# Variants of a minibinder against an IPExxxVDY family protein

Target, an IPExxxVDY family protein: MGMLTTHKISADLYDDSFSLIAIHCDLEDYAITYAINSTCGLYLKRMKKDLHLNENMSFSVFDWDDEMNDVYWTLISNKCEIEEEIPSVGLFENNISRRTDYLVKERKEVDYFLKVDAADETLFSQKINSINQIAKVITAYPLETQNLKSKRNLIF

Starting minibinder, 87 residues: DIREERLAFLARKALAAQNDEQYEQVYRKIGELAQLMFDVDYALLYGRVQMVGGKPQLHASLVKGKETVYLIFDEDGNIISEERVHN

A model of the two together, with the target as the first chain:
């Protein structure tokens, strides 16, 4: 007997069910990922593809599908370094220009986001406390997503 | 783009769901992601799983104004059909 029910999803695009932890930390993405895995008991692994906001903005993503707890974890850098070669007139070599672009540009002070997709939020507070105990982490705290202008960049 | 990989992953989870509760936890995420990826007003997922030729498929409608795009996902989460209808 097959299913005959229709499920309609008519949701506000920006009213989703994920939680967000903002992390201030000077470590490289692989290093903070390792520290979070160790301290929080997660198994974040780098995804094969990056998140692309446009041709020049790509962000590496680390994720883990925690099937036992029905939680999907994602770590992503808030920063993207972009290098551009600027042609030089009268010279044979090009100049290099670098700029920093942001996943959430209204929160440039945040280094990493840990995104938590879960039906049950009881583990959320425990993980924040654990992340704050990492020696190289300056601070970690929950970040409300409802008022983020860049919220669409976090839907993945 | 990771969004394509995530959509395929979620479709596979929906097709593997053993009950309506497991399916419901996933289909909402599929709809949200599809709305963003295809720039539509809303998505409808029809039933939990449709068996076609002995293989499971997930059927969805993406709606924008008077236009509807019908999508079919195969057992690996690939989009194997995309039909556009104007009303």
């Amino acid at each position: 007997m097959g299913m005959l029910t229709t499920h309609k999803i008519s949701a506000d695009l920006y009213d989703d069910s994920f939680s967000l932890i903002a992390i201030h930390c000077d470590l490289e993405d692989y290093a903070i990922t390792y520290a979070i895995n160790s301290t929080c008991g997660l198994y974040l692994k780098r995804m094969k593809k990056d998140l692309h906001l446009n041709e020049n903005m790509s962000f590496s993503v680390f994720d883990w599908d925690d099937e036992m707890n029905d939680v999907y974890w994602t770590l992503i850098s808030n920063k993207c370094e972009i290098e551009e070669e600027i042609p030089s007139v009268g010279l044979f070599e090009n100049n290099i220009s670098r700029r920093t672009d942001y996943l959430v540009k209204e929160r440039k002070e945040v280094d990493y986001f840990l995104k938590v997709d879960a039906a049950d939020e009881t583990l959320f507070s425990q993980k924040i406390n654990s992340i704050n105990q990492i020696a190289k982490v300056i601070t970690a705290y929950p970040l409300e997503t409802q008022n983020l202008k860049s919220k669409r960049n976090l839907i993945f | 783009d990771i969004r394509e990989e995530r959509l395929a992953f979620l479709a596979r989870k929906a097709l593997a769901a053993q009950n309506d509760e497991q399916y419901e936890q996933v289909y909402r995420k599929i709809g949200e992601l599809a709305q963003l990826m295809f720039d539509v007003d809303y998505a409808l997922l029809y039933g939990r799983v449709q068996m076609v030729g002995g293989k499971p498929q997930l059927h969805a409608s993406l709606v924008k104004g008077k236009e509807t795009v019908y999508l079919i996902f195969d057992e690996d989460g690939n989009i194997i059909s995309e039909e556009r209808v104007h009303n």

The site had three parts. On binder helix 1, I2 sat among target M47, L51, V61 and F156, while R3 hydrogen-bonded to the target backbone at R152 and I155. On helix 2, binder L33 and L36 covered target I155. Binder Y23, Y27, L44 and Y46 lay along the target's N-terminal segment, from T6 to I9.

All structures and binding effects here were computed, and experiments might show otherwise. Each design was compared with its parent, the best design up to that point.

## Design 1: Y42G

Y42G raised predicted affinity. The loop tyrosine had made no consistent contact, and the glycine only grazed target A11. Nearby, however, binder Q35 settled against target A11 and L13, and binder D41 formed a salt bridge with target R152. Removing the ring may have let the loop fit more closely. This design became the parent.

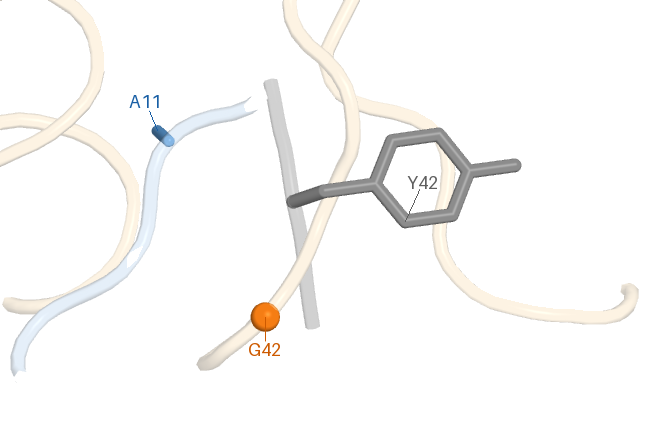
Y42G near target A11, with the old binder overlaid on the new pose, the old side chain in gray, the new residue in orange and the target in blue. Only one of the repeated predictions is pictured each time, with dashes for its possible hydrogen bonds; the text counts only contacts that most of the models share.

## Design 2: I2L and L36V

I2L with L36V was superior by the score. Binder L2 kept all of the isoleucine's target partners. Binder V36 stayed against target R152 and I155 and added a backbone hydrogen bond to R152, which also gained a salt bridge from binder D39. A few contacts elsewhere lapsed. The shorter valine may have made room for the arginine, though the pair left the credit unresolved. Both mutations were carried forward.

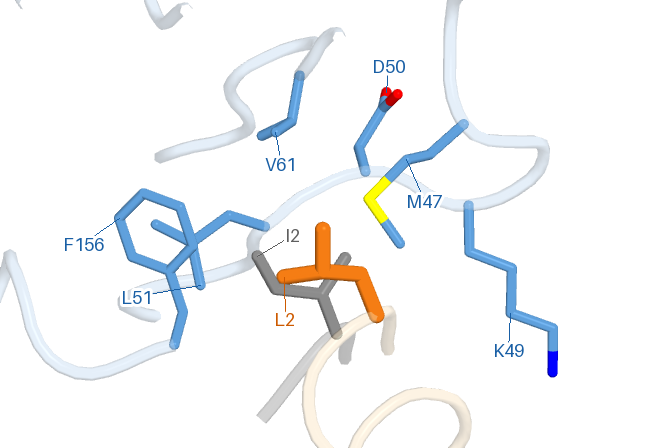
I2L among target M47, K49, D50, L51, V61 and F156.

## Design 3: L44D

L44D left predicted affinity about level. On binder strand 1, the leucine had only brushed target I9, whereas the aspartate lay against target K8 and formed a salt bridge with it. The cost of stripping water from both charges may have offset their attraction. Design 2 remained the parent.

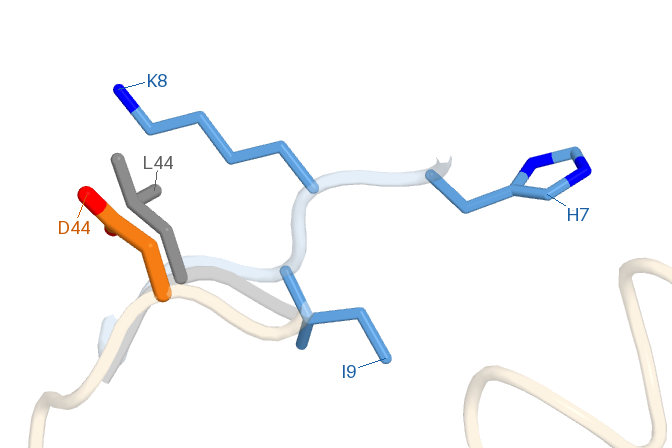
L44D beside target H7, K8 and I9.

## Design 4: E32W and G42Q

Predicted affinity fell with E32W and G42Q. The tryptophan kept the glutamate's contact with target Y14 and reached S17, while the glutamine met target S10. Binder D41, however, lost its salt bridge to target R152. That bridge had also been absent with tyrosine at binder position 42, suggesting that it depended on glycine there, although W32 may have contributed to the fall. Neither mutation was kept.

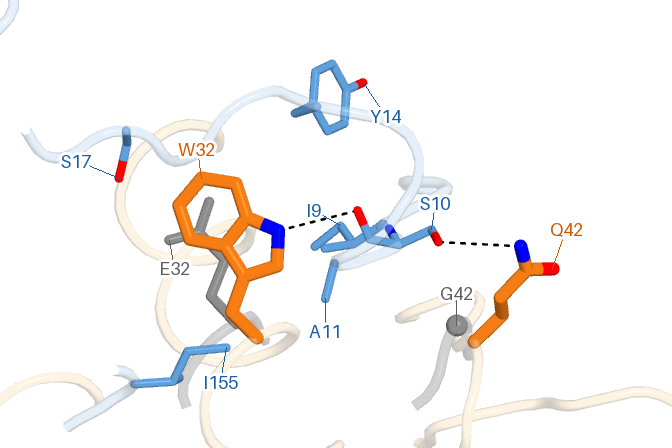
E32W and G42Q with target S10, A11, Y14 and S17.

## Design 5: L2N and K13T

L2N with K13T was far inferior by the score and was discarded. In the parent, L2 had filled the hydrophobic patch around target L51 and F156, and K13 had paired with target D65. The variant could not be placed reliably, so its contacts were unknown. A polar amide would plausibly suit that patch poorly, and threonine lacked the charge for the salt bridge.

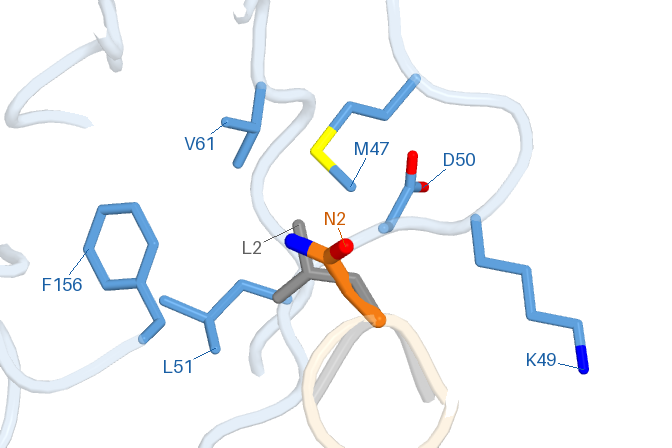
L2N overlaid on the parent's pose, among target M47, L51, V61 and F156.

## Design 6: K13E and E24A

K13E and E24A together lowered predicted affinity. The charge reversal removed the salt bridge to target D65 and left binder E13 without a regular partner. Binder E24 had made no lasting contact, and the alanine only skimmed target I9. The lost bridge seemed the likelier cause, even though binder R6 gained one with target D63. The parent was retained.

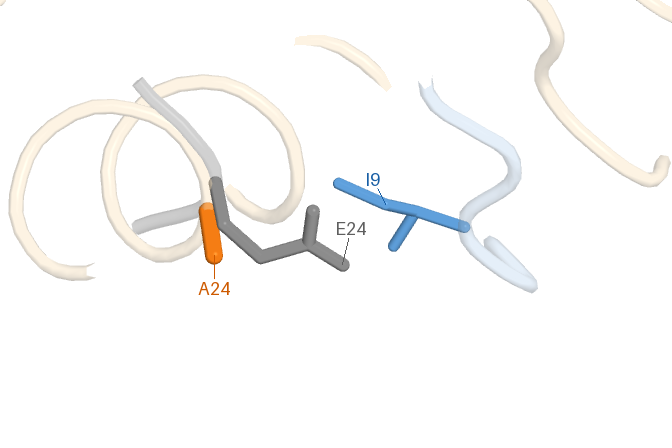
E24A near target I9, with the old binder overlaid on the new pose.

## Design 7: E5K and V36L

E5K with V36L was inferior by the score. Binder E5 had paired with target K49, but the lysine paired with target D63. The pose shifted, and binder L2 lost target K49, D50 and L51. Back at binder position 36, leucine touched target R152 and I155 without the valine's backbone hydrogen bond. Either change could have disturbed the fit, and both were dropped.

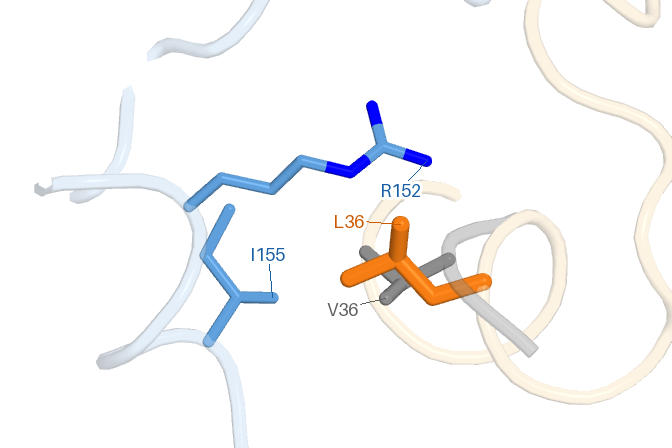
V36L against target R152 and I155.

## Design 8: K29H and V36Q

With K29H and V36Q, predicted affinity fell. Binder position 29, previously unengaged, now touched target Y72 and hydrogen-bonded to the backbone of target F156. The glutamine bonded to the backbone of target R152 but gave up the valine's contact with I155. Binder R3 and D39 also lost their bonds to target R152, so the new polar contacts may have been a poor trade. Design 2 stayed the parent.

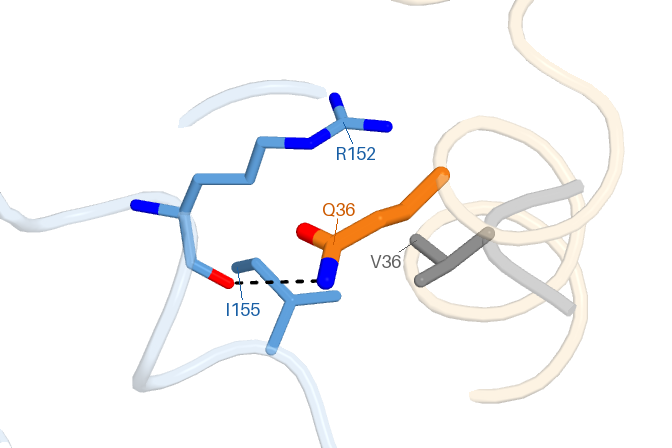
V36Q beside target R152 and I155.

## Design 9: L33F

L33F alone sent predicted affinity sharply down and was rejected. The leucine had rested on target I155, whereas the phenylalanine met target F156. That small exchange did not explain so large a fall. One possibility was that a broad, rigid ring fitted poorly between helix 2 and the target's C-terminus.

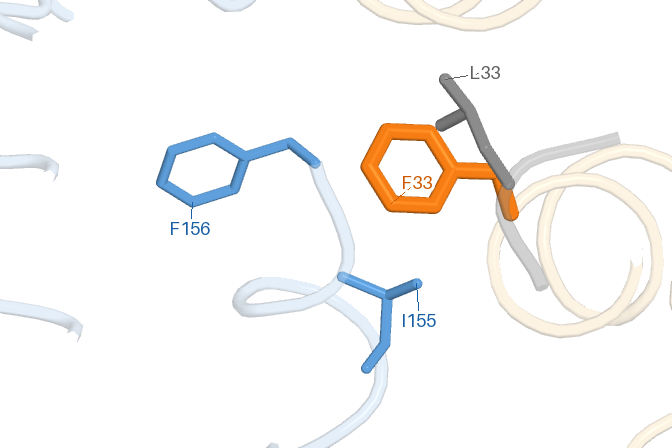
L33F with target I155 and F156.

## Design 10: V49T

V49T was roughly equal to the parent by the score. The valine had made glancing contact with target G2 and M3, and the similarly shaped threonine did so with target M3, L4 and T5. At such a loosely engaged position, a hydroxyl probably mattered little. Valine was kept.

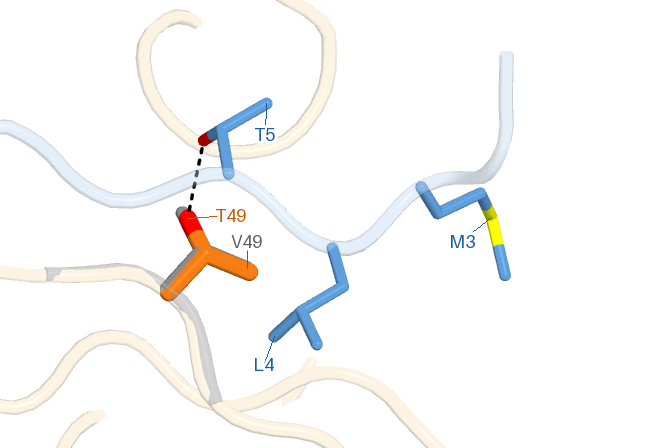
V49T near target M3, L4 and T5, with the old binder overlaid on the new pose.

## Design 11: Q18Y and Y27R

Predicted affinity fell steeply with Q18Y and Y27R, and neither was kept. Binder Q18 had only grazed target M1, and binder Y27 had no stable partner in the parent. No dependable pose emerged for the variant, so contacts could not explain the result. Arginine may have been ill suited to a position that had faced target H7 and I9 in the starting design.

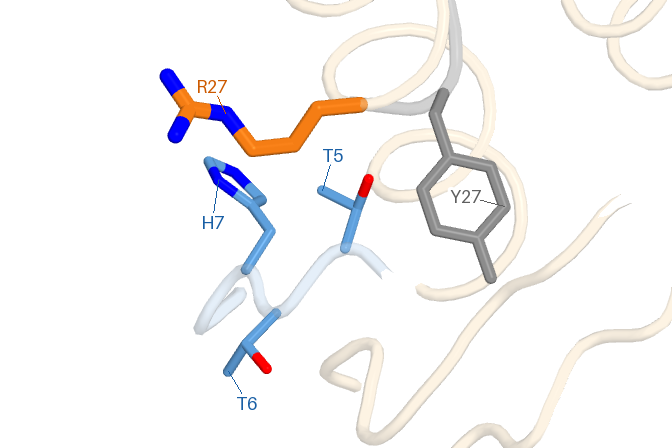
Y27R overlaid on the parent's pose, near target T5, T6 and H7.

## Design 12: A17V and Q25H

A17V and Q25H made no clear difference to predicted affinity. Binder position 17 lost a faint contact with target M1, and position 25 went from brushing target D70 to brushing A118 and A119. Binder K13 gained a salt bridge with target D70, but both mutated positions appeared peripheral. The parent was unchanged.

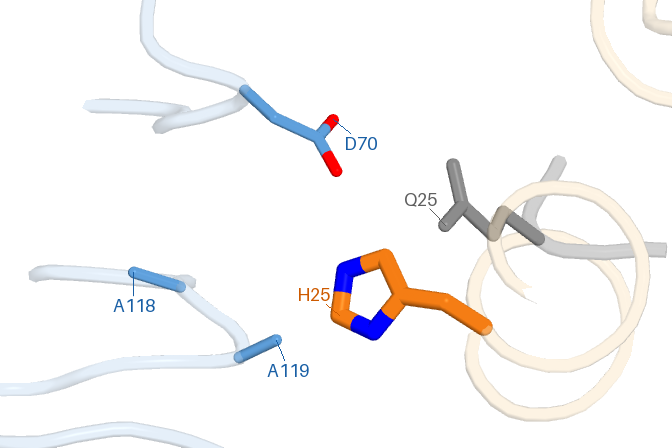
Q25H near target D70, A118 and A119.

## Design 13: Y23F and Y27L

Y23F with Y27L raised predicted affinity greatly. Neither tyrosine had held a consistent contact in the parent. Now binder F23 lay against target M3 and H7, and binder L27 against target H7 and I9. Binder D20 also engaged target G2 and the backbone of M3, and binder K13 paired with target D70.

Buried hydroxyls are costly without hydrogen-bond partners, so a trimmer, less polar face on helix 2 plausibly gave the target's N-terminal segment a better seat. The mutations were not tested separately, and both entered the new parent.

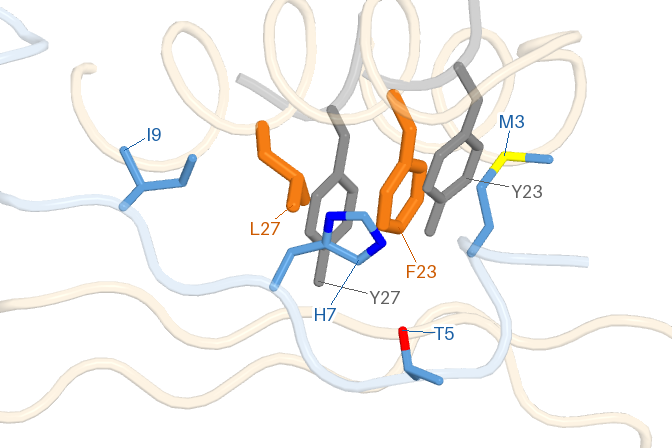
Y23F and Y27L with target M3, T5, H7 and I9.

## Design 14: R6Y and V49F

R6Y with V49F was far inferior by the score. The tyrosine kept the arginine's contact with target Y72 and added F156. Binder V49 had by now engaged target M3 and L4, with a backbone hydrogen bond to M3, but phenylalanine lost both that bond and L4. Binder Q35 and A43 also let go of target Y14. The ring at position 49 may have pried the strands apart, though Y6 could not be excluded. Design 13 remained the parent.

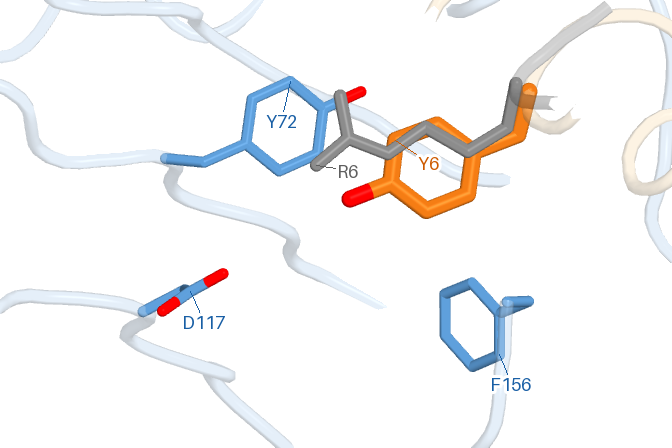
R6Y with target Y72, D117 and F156.

## Design 15: G31N

G31N lowered predicted affinity and was not kept. The glycine on helix 2 had lightly touched target Y14, while the asparagine made only slight contacts with target I9, S10 and A11. Target Y14 lost its contact with binder Q35 and its hydrogen bond to the backbone of binder A43. The amide seemed to unsettle this region while offering little in return.

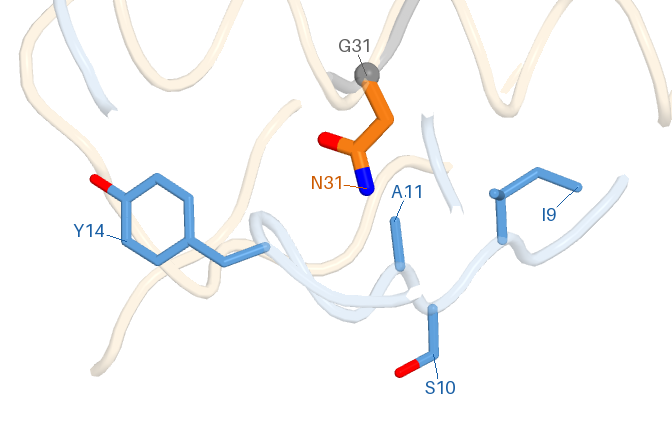
G31N among target I9, S10, A11 and Y14.

## Design 16: D1S and L44D

Predicted affinity rose with D1S and L44D. Binder D1 had skimmed target K49, D50 and H52, and the serine skimmed only K49. Binder L44 had rested on target K8 and S10. The aspartate formed a salt bridge with target K8 and a hydrogen bond to the backbone of target A11, while binder L27 and L45 lost some packing.

L44D alone had been neutral in design 3, so the gain could have come from D1S, from the new parent's setting for the aspartate, or from both. This design became the parent.

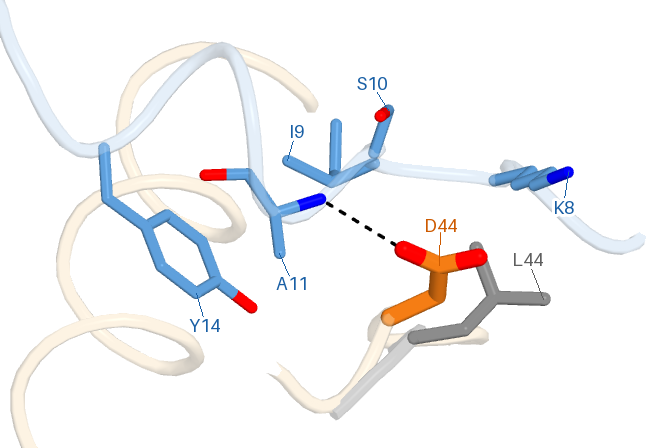
L44D with target K8, I9, S10, A11 and Y14.

## Design 17: N19R and L33M

N19R with L33M was about even with the parent by the score. Binder position 19 grazed target M3 before and after. Binder L33 had touched target I155 and F156, while methionine kept only F156, and binder R6 gained bonds to target D63 and T74. Losing the I155 contact was tolerated here, which suggested that phenylalanine's shape had been the trouble in design 9. Neither mutation was adopted.

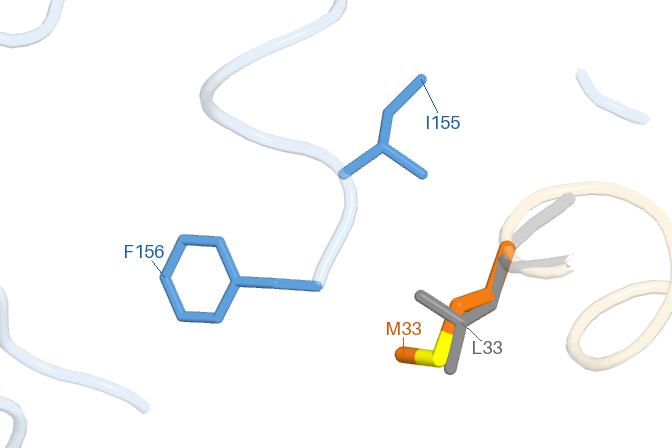
L33M beside target I155 and F156.

## Design 18: Q25R and G31R

Predicted affinity held about steady with Q25R and G31R. Binder R25 turned a faint contact with target D70 into a salt bridge, and binder R31 reached target I9 and A11. Target Y14, which the glycine had brushed, lost binder E32, Q35 and A43. The new contacts may have balanced these losses, so size alone seemed an incomplete explanation for G31N. The parent was retained.

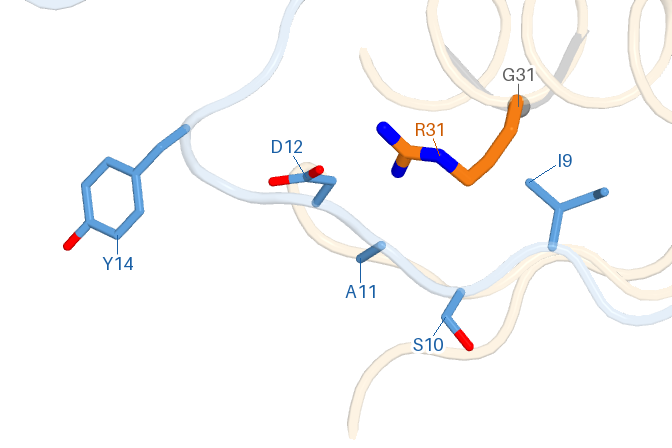
G31R among target I9, S10, A11, D12 and Y14.

## The final design

Design 16 was the best overall, carrying D1S, I2L, Y23F, Y27L, L36V, Y42G and L44D. It was far superior to the start by the score, and its interface was modelled with confidence.

Final sequence: SLREERLAFLARKALAAQNDEQFEQVLRKIGELAQVMFDVDGADLYGRVQMVGGKPQLHASLVKGKETVYLIFDEDGNIISEERVHN

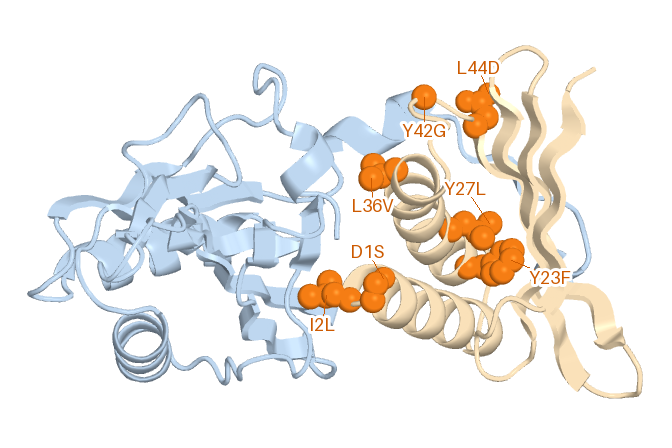
The final complex, with the target in pale blue, the binder in pale orange and side chains that differ from the start as orange spheres.

## What the target wanted from a binder

The predictions favored holding both ends of the target chain. At the N-terminal end, binder L45, G47 and V49 paired backbone to backbone with target I9, H7 and M3. Nonpolar binder F23 and L27 met the same target residues. Aspartate at binder position 44 complemented target K8, though its own benefit was uncertain.

Around the C-terminal end, the favored binder had aliphatic side chains: L2 in the patch formed by target M47, L51, V61 and F156, with L33 and V36 over target I155. Binder R3 bonded to the target backbone, and binder D39 and D41 paired with target R152, apparently helped by glycine at position 42. Binder E5 and K13 matched the charges of target K49 and D70.

The clearest things to avoid in the binder were phenylalanine at 33, asparagine at 31 and tyrosine at 42, each isolated by a single mutation. Paired mutations argued less directly against polar residues at 2 or 36, charge reversals at 5 or 13, arginine at 27 and a large ring at 49. Added contacts did not reliably raise predicted affinity, particularly when they came at the expense of bonds to target R152 or Y14.